The target was a HIT domain-containing protein from Gammaproteobacteria.

Target sequence (possibly a single domain): MEGNMPCQFCELANGRGSAHVIYQTKNICCFLDIDPINNGHTLIVPKKHALDTEELNQQIRLEVMDAVALLSKTIKACYRPDGISVMQNGGYFNDVSHYHMHVFPRYKNDGFSWIDRTSLVKNKNLAEEADALRKLINLNIAS

Starting minibinder: MSLLDFLSDDPELRRAQEELVEKYLQAVLSSTNPELRKLRKQFKYFVYLGYLEYAERVGREIEARARAAQ

The two are predicted to dock like this:
């Protein structure tokens, strides 16, 4: 099924469809989410197909973050929210297999929140975790 | 949320979109299974794009998986 279907976000980001585009560059397209957390929920979508952040070249990564800043300012002026959330999912948790960044307004008691997971996290040895991550980070920088 | 909020302004395409949404609505709304979440999102975006044959293929897959989970 997936192997012979077009990528929906490639189609939308490249103008093949009826996306509600509010901003775009040569490399990215920003359009409204059809399943918004709150009105004004916008997706930043690269026009080239990519799955995760590390597949984006530096220019696209910069344009994504510049768009986050532009959208945050725009959404604040338009909706006057209590805050802005910026997030992305990857892998199994990304519902559309094409990188996208969410930017959306937040309101007190809007039903979207972090769940306290303190009792579910089994390994809390921060020093050991930091040591392991530092070693891998140093290897990745050297490559 | 309402699948009708993103439908086309073209009356013929809108009618076809509405028929697909109505046909698969219960299957789309009836499960919190994460794998069905991805399929539901695919269905919505194919409907939104007007790619109705792809939307119907995904809708049938949602129905099949929803039945298998019961």
């Amino acid at each position: 099924m997936e192997g012979n279907m077009p990528c929906q976000f490639c189609e939308l980001a490249n103008g093949r469809g009826s996306a509600h585009v509010i901003y775009q560059t040569k490399n990215i397209c920003c359009f409204l989410d059809i399943d918004p957390i709150n009105n004004g929920h916008t997706l930043i979508v690269p026009k080239k197909h990519a799955l995760d952040t590390e597949e984006l070249n530096q220019q696209i990564r910069l344009e994504v973050m510049d768009a986050v800043a532009l959208l945050s300012k725009t959404i604040k002026a338009c909706y006057r929210p209590d805050g802005i959330s910026v997030m992305q999912n990857g892998g199994y948790f990304n519902d559309v297999s094409h990188y996208h960044m969410h930017v959306f307004p937040r309101y007190k008691n809007d039903g979207f929140s972090w769940i306290d997971r303190t009792s579910l996290v089994k390994n809390k040895n921060l020093a050991e975790e930091a040591d392991a991550l530092r070693k891998l980070i140093n290897l990745n920088i050297a490559s | 949320m309402s699948l009708l909020d993103f439908l086309s302004d073209d009356p013929e395409l809108r009618r076809a979109q509405e028929e697909l949404v109505e046909k698969y609505l219960q299957a789309v709304l009836s499960s919190t299974n994460p794998e069905l979440r991805k399929l539901r999102k695919q269905f919505k975006y194919f409907v939104y794009l007007g790619y109705l044959e792809y939307a119907e293929r995904v809708g049938r897959e949602i129905e099949a998986r929803a039945r298998a989970a019961q």

All structures and binding changes described here were computed predictions, not measurements.

## Mutant 1: V58D

V58, in the binder's third helix, rested against target M5. The V58D variant was predicted to bind far worse than the starting design, which remained the baseline. No reliable pose emerged, but a carboxylate was probably a poor partner for the nonpolar methionine side chain.

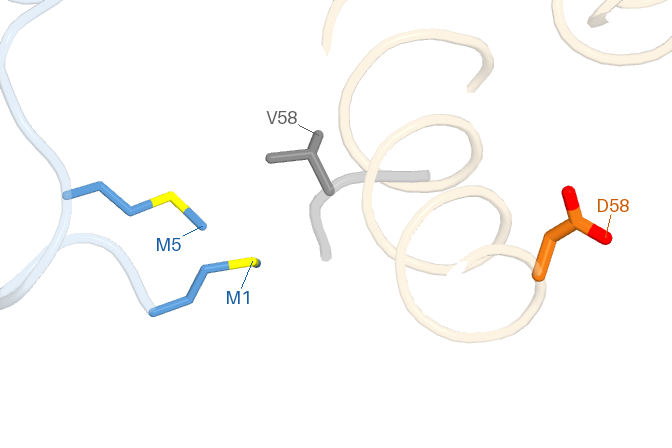
V58D laid onto the earlier pose near target M1 and M5, with the old side chain gray, the new one orange and target residues blue. These views use one predicted model apiece and draw its polar contacts as dashes; the text goes by what most predictions agree on, which may be fewer bonds.

## Mutant 2: K44A, Y48F, L49M, Y51D

Binder K44 formed a salt bridge with target D35, while Y48 lay against target L12, A19 and I34 and hydrogen-bonded to S18 and H20. Binder L49 touched target Q8, E11 and L12, and Y51 met target P6 and hydrogen-bonded to E11.

The binder bearing these replacements was modelled to engage the target far less tightly than the baseline and was dropped. It could not be placed with confidence. Removing the lysine's charge and the tyrosine hydroxyls may have been costly, but their effects could not be separated.

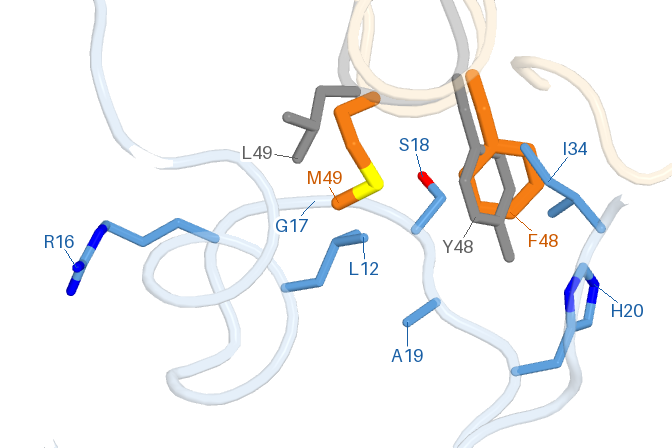
Y48F and L49M laid onto the earlier pose, with target L12, S18, A19, H20 and I34.

## Mutant 3: L49Y

L49Y changed only the leucine in the binder's second helix that sat against target Q8, E11 and L12. The model suggested that this left affinity far lower than before, so leucine stayed. The pose was uncertain, but a long, rigid ring may not have fitted against this helical stretch of the target.

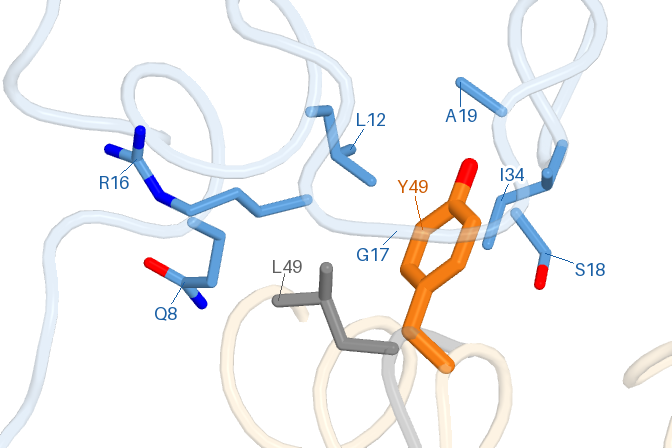
L49Y with target Q8, L12, R16, S18 and I34.

## Mutant 4: K38Y

Binder K38, earlier in the second helix, leaned on target Y92 and hydrogen-bonded to its backbone. The K38Y variant was predicted to bind worse and was not kept. The tyrosine instead touched target D95 and V96 and hydrogen-bonded to S97. These contacts apparently did not make up for losing the hold on Y92 and a positive charge near an acidic loop.

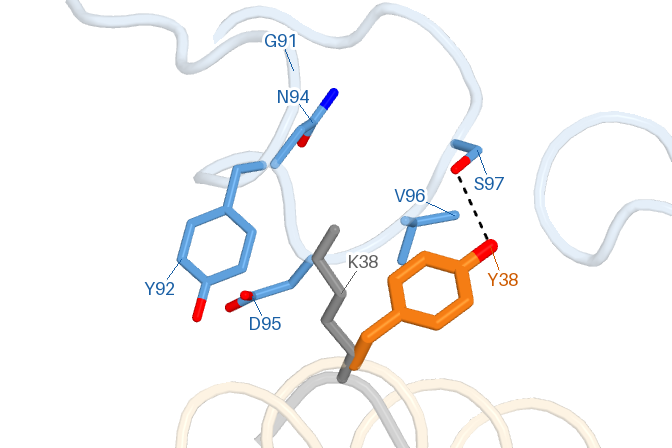
K38Y with target Y92, D95, V96 and S97.

## Mutant 5: F6I, K41Y, K44F, Y54V

Binder F6 touched target I34, and Y54 covered target M5 and P6. Binder K41 and K44 both paired with target D35, with K41 also lying against D95.

With these replacements, the binder was expected to hold the target far less tightly than the baseline, and none was retained. There was no dependable pose. Exchanging lysines for aromatic rings beside aspartates was a plausible cause, though the smaller side chains at 6 and 54 could also have contributed.

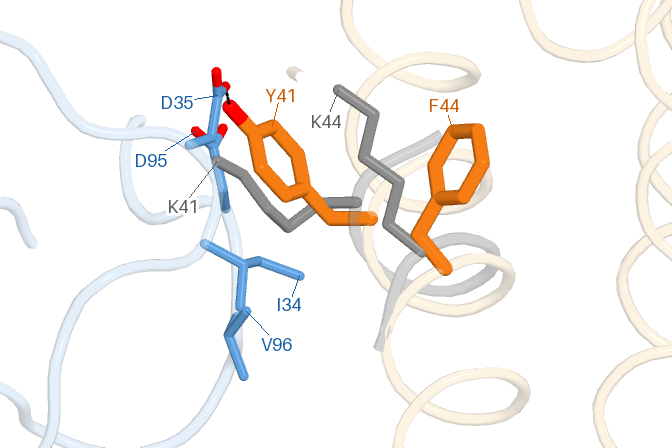
K41Y and K44F with target I34, D35, D95 and V96.

## Mutant 6: K38N

K38N put a short, neutral amide in place of the binder lysine that contacted target Y92. Computed affinity was lower than before, and the baseline stood.

The asparagine kept the backbone hydrogen bond to target Y92 and touched D95. The salt bridge to D95 passed from binder R37 to K41, and binder Y48 lost its packing against target H20. Since tyrosine and asparagine both fell short at 38, lysine's charge or flexible reach probably mattered beyond the hydrogen bond alone.

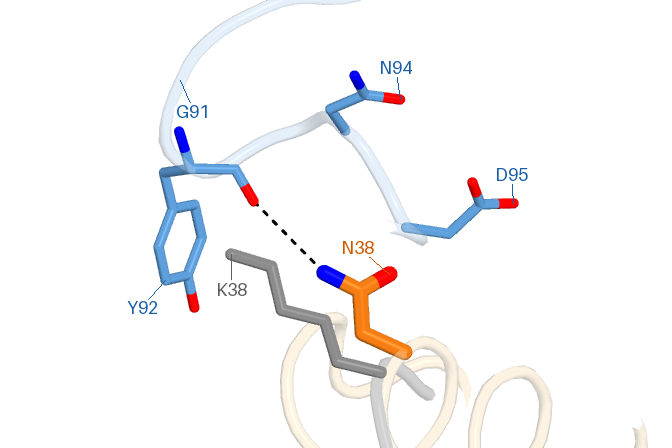
K38N with target G91, Y92, N94 and D95.

## Mutant 7: K38S, Q42L, K44F, R57K

Binder K38 held target Y92, Q42 made a backbone hydrogen bond to target Q8, K44 paired with target D35, and R57 touched target M5. This variant was predicted to bind far worse and was discarded. No trustworthy pose was available to explain it, although removing lysines from a helix facing acidic loops was again a possible cause.

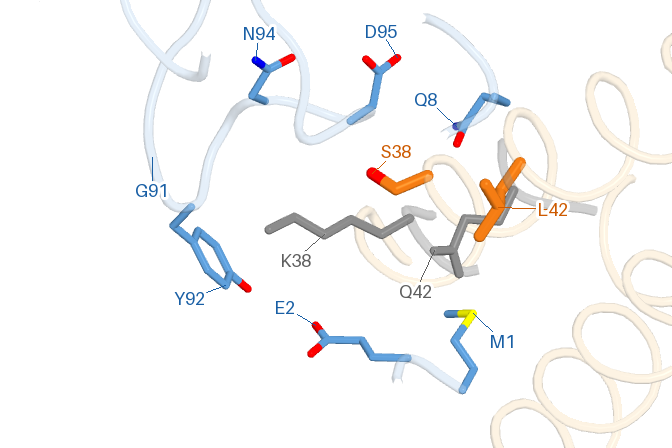
K38S and Q42L with target Q8, Y92, N94 and D95.

## Mutant 8: D5I

D5, in a loop near the binder's N-terminus, had no consistent contact with the target. The binder bearing D5I was modelled to engage the target more tightly, and it became the new baseline.

The isoleucine settled against target I34 and P36, extending the nonpolar contact made by neighbouring binder F6. The gain likely came from covering that patch, and perhaps also from removing a negative charge near target D33 and D35.

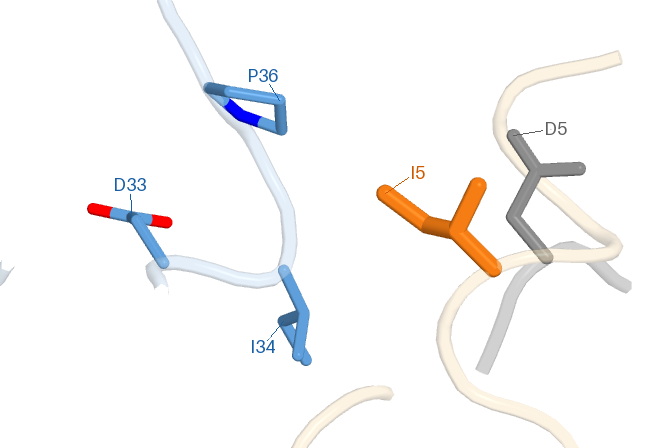
D5I with target D33, I34 and P36.

## Mutant 9: N33D, K41R, F46Y, I62M

Binder K41 paired with target D35 and touched D95, while F46 lay against target M5, P6 and Q8. Binder N33 and I62 had no lasting target contacts. The model suggested that the replacements left affinity higher than before, and all four joined D5I in the baseline.

Binder R41 now formed salt bridges with target D33, D35 and D95. Y46 still touched target M5 and Q8 and added a hydrogen bond to the P6 backbone. The new residues at binder positions 33 and 62 stayed off the interface. Nearby, binder Y45 gained hydrogen bonds to target D33 and the I34 backbone, as did Q42 to the backbone of target D95. Binder R37 let go of target D95, and K38 stopped packing against target Y92.

Arginine's broad guanidinium group plausibly suited the cluster of carboxylates, while tyrosine offered a hydroxyl without giving up the ring. Neither replacement was tested alone, so the credit belonged to the set.

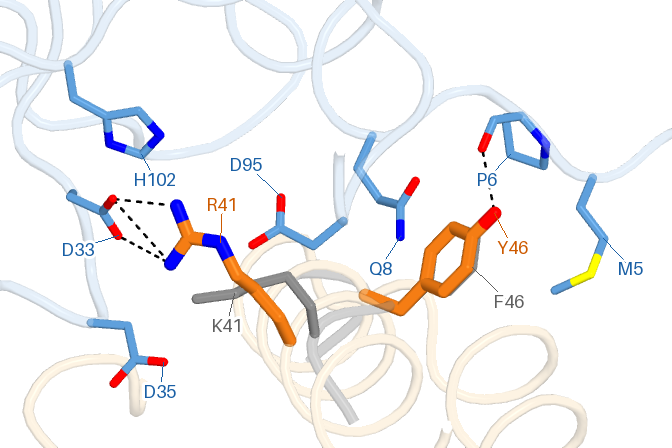
K41R and F46Y with target M5, P6, Q8, D33, D35 and D95.

## Mutant 10: I5S, P34R, R41K, R57E

Binder I5 covered target I34 and P36, and P34 only grazed target Y92. Binder R41 bridged the target's aspartate cluster, and R57 touched target M5. The variant was predicted to bind worse than the baseline and was set aside.

Binder S5 traded nonpolar packing for a hydrogen bond to the backbone of target I34. K41 kept a salt bridge only with target D35, and the hydrogen bonds from binder Q42 to target D95, Y45 to target D33 and E35 to target Y92 disappeared. Binder R34 reached target Y92, F93 and D95, R37 paired with D95 again, and E57 still touched target M5. The losses around 5 and 41 seemed to outweigh the additions.

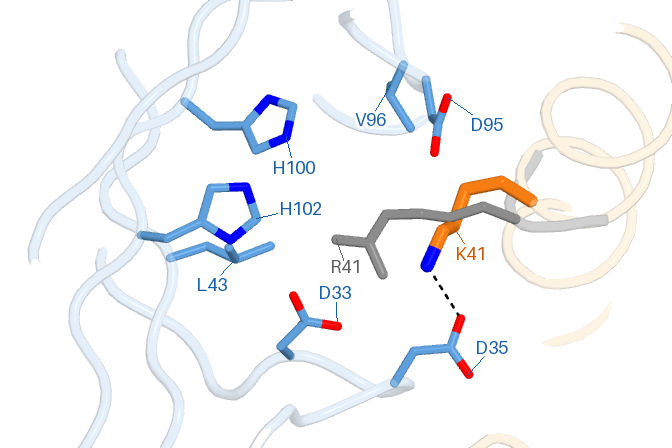
R41K with target D33, D35, D95, H100 and H102.

## Mutant 11: A64E

A64, in the binder's third helix, made no regular contact with the target. The binder bearing A64E was expected to engage it about as tightly as the baseline, which was left unchanged. The glutamate found no partner either, probably because it lay too far from the interface.

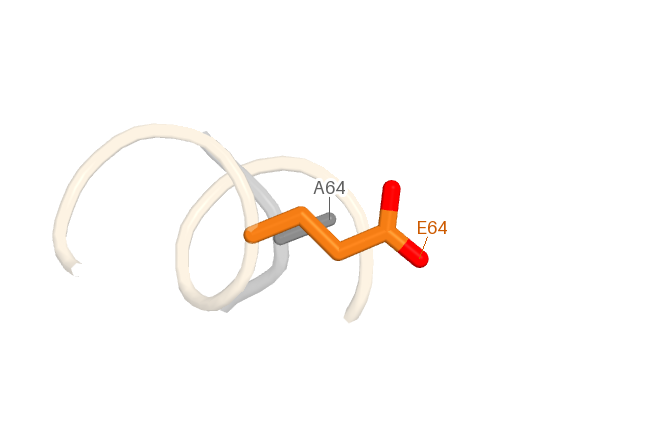
A64E, with no target residue close enough to draw.

## Mutant 12: R65V

The next binder residue, R65, also lay outside the interface. The model suggested that R65V left affinity roughly where it was, and it was not adopted. Valine made no stable contact, so the charge here appeared to matter little for recognition.

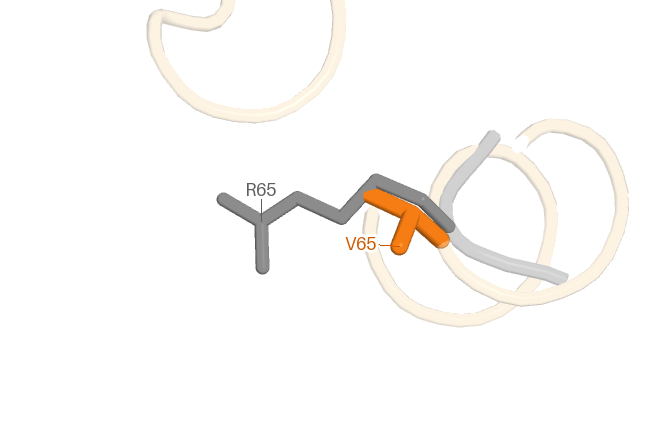
R65V, with no target residue within drawing range.

## Mutant 13: R41M, Y46F, Y48W, R57L

Binder R41 paired with target D33, D35 and D95, and Y46 hydrogen-bonded to the backbone of target P6. Binder Y48 hydrogen-bonded to target S18 and H20, and R57 rested on target M5. This variant was predicted to bind far worse and was rejected.

Each new side chain still touched the target: M41 at D35 and D95, F46 at M5, P6 and Q8, W48 at L12, S18, A19 and I34, and L57 at M5. However, the salt bridges and hydrogen bonds at these positions were gone, as were binder Y45's bonds to target D33 and I34. Packing alone apparently could not substitute for this polar network.

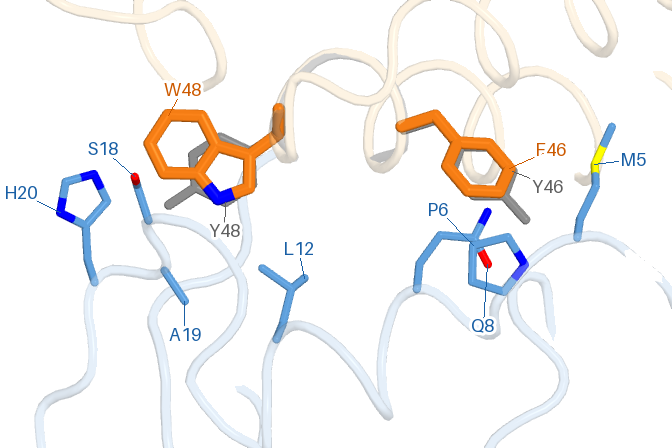
Y48W and Y46F with target M5, P6, Q8, L12, S18 and H20.

## Mutant 14: T32K

T32 sat in a binder loop without a steady partner on the target. The binder bearing T32K was modelled to hold on about as tightly as the baseline, so threonine stayed. Lysine also made no lasting contact, which suggested that extra positive charge did little without an acidic residue in reach.

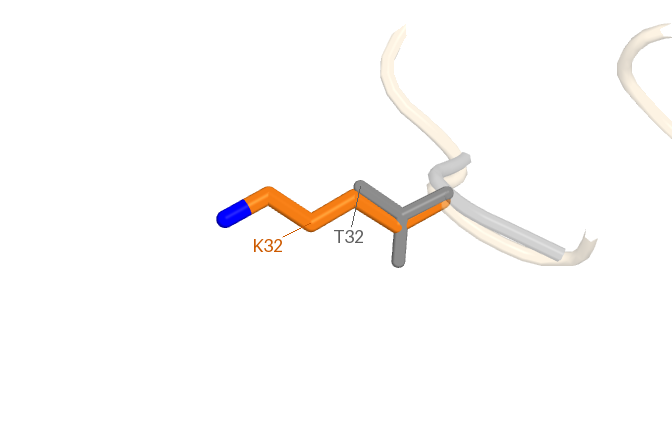
T32K, with no target residue near enough to show.

## Mutant 15: K38L, Y46R, Y51F, R57K

Binder K38 and Y46 hydrogen-bonded to the target backbone at Y92 and P6, respectively. Binder Y51 hydrogen-bonded to target E11, and R57 touched target M5. Computed affinity after these replacements was far lower than before, and the baseline was kept.

The pose was too uncertain to assign a cause. Losing the ring at 46, the hydroxyl at 51 or the charge at 38 could each have contributed.

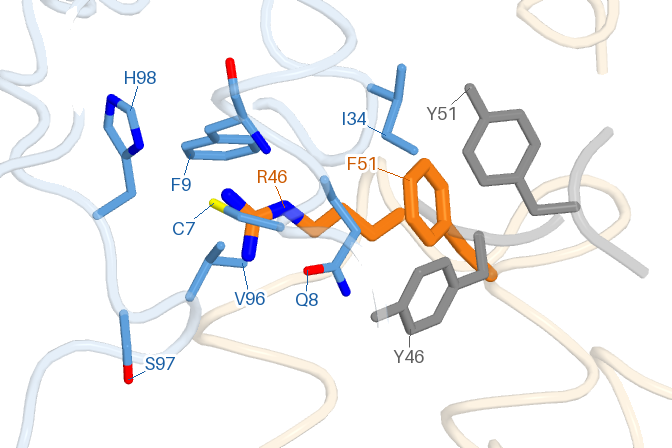
Y46R and Y51F laid onto the earlier pose, with target C7, Q8, F9, I34 and V96.

## Mutant 16: I5L, R41A, Y51E, Y54H

Binder I5 lay on target I34 and P36, and R41 engaged the target's aspartate cluster. Binder Y51 contacted target P6 and E11, and Y54 covered target M5 and P6. The variant was predicted to bind far worse and was not carried forward.

Binder L5 and H54 kept their predecessors' partners, but A41 merely touched target D95, and E51 lost steady contact, possibly repelled by target E11. Binder Q42 lost its hydrogen bond to target D95, and Y45 lost those to target D33 and I34, although R37 regained a salt bridge with D95. The contacts pointed toward positions 41 and 51 without isolating either.

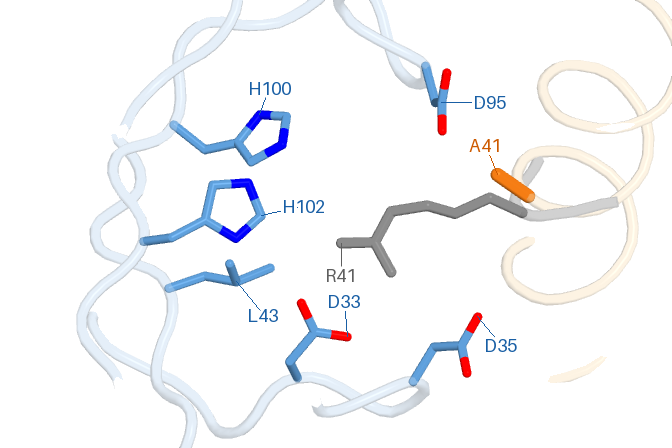
R41A with target D33, D35, D95, H100 and H102.

## What the predictions favored

The best design was mutant 9, which carried D5I, N33D, K41R, F46Y and I62M. It had a confidently modelled interface and was predicted to bind better than the starting design.

Final sequence: MSLLIFLSDDPELRRAQEELVEKYLQAVLSSTDPELRKLRRQFKYYVYLGYLEYAERVGREMEARARAAQ

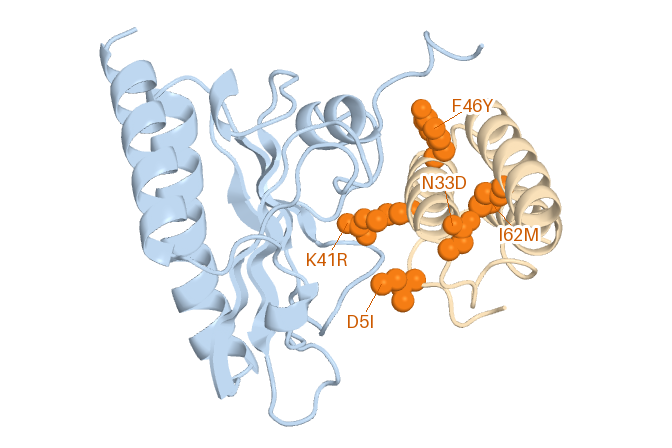
The final complex, with the target pale blue, the binder pale orange and side chains that differ from the start as orange spheres.

The predictions favored long, positively charged side chains facing the target's acidic loops. In the best binder, R41 met target D33, D35 and D95, K44 paired with D35, and K38 reached the Y92 backbone. The evidence for K38 came from single replacements, whereas that for 41 and 44 came only from combinations.

The favored design also used tyrosines that combined packing with hydrogen bonds: Y45 at target D33 and I34, Y46 along M5, P6 and Q8, Y48 at S18 and H20, and Y51 at P6 and E11. Around them, it placed nonpolar I5 and F6 on the target's I34 patch, L49 against target L12, and Y54 and R57 over target M5.

The predictions argued against aspartate at binder position 58, tyrosine at 49, and tyrosine or asparagine at 38. They also disfavored combinations that stripped the interface of its basic side chains or tyrosine hydroxyls, even when packing survived. The replacements tried at binder positions 32, 64 and 65 made little predicted difference, so those sites looked like the safest ones to vary while preserving the interface.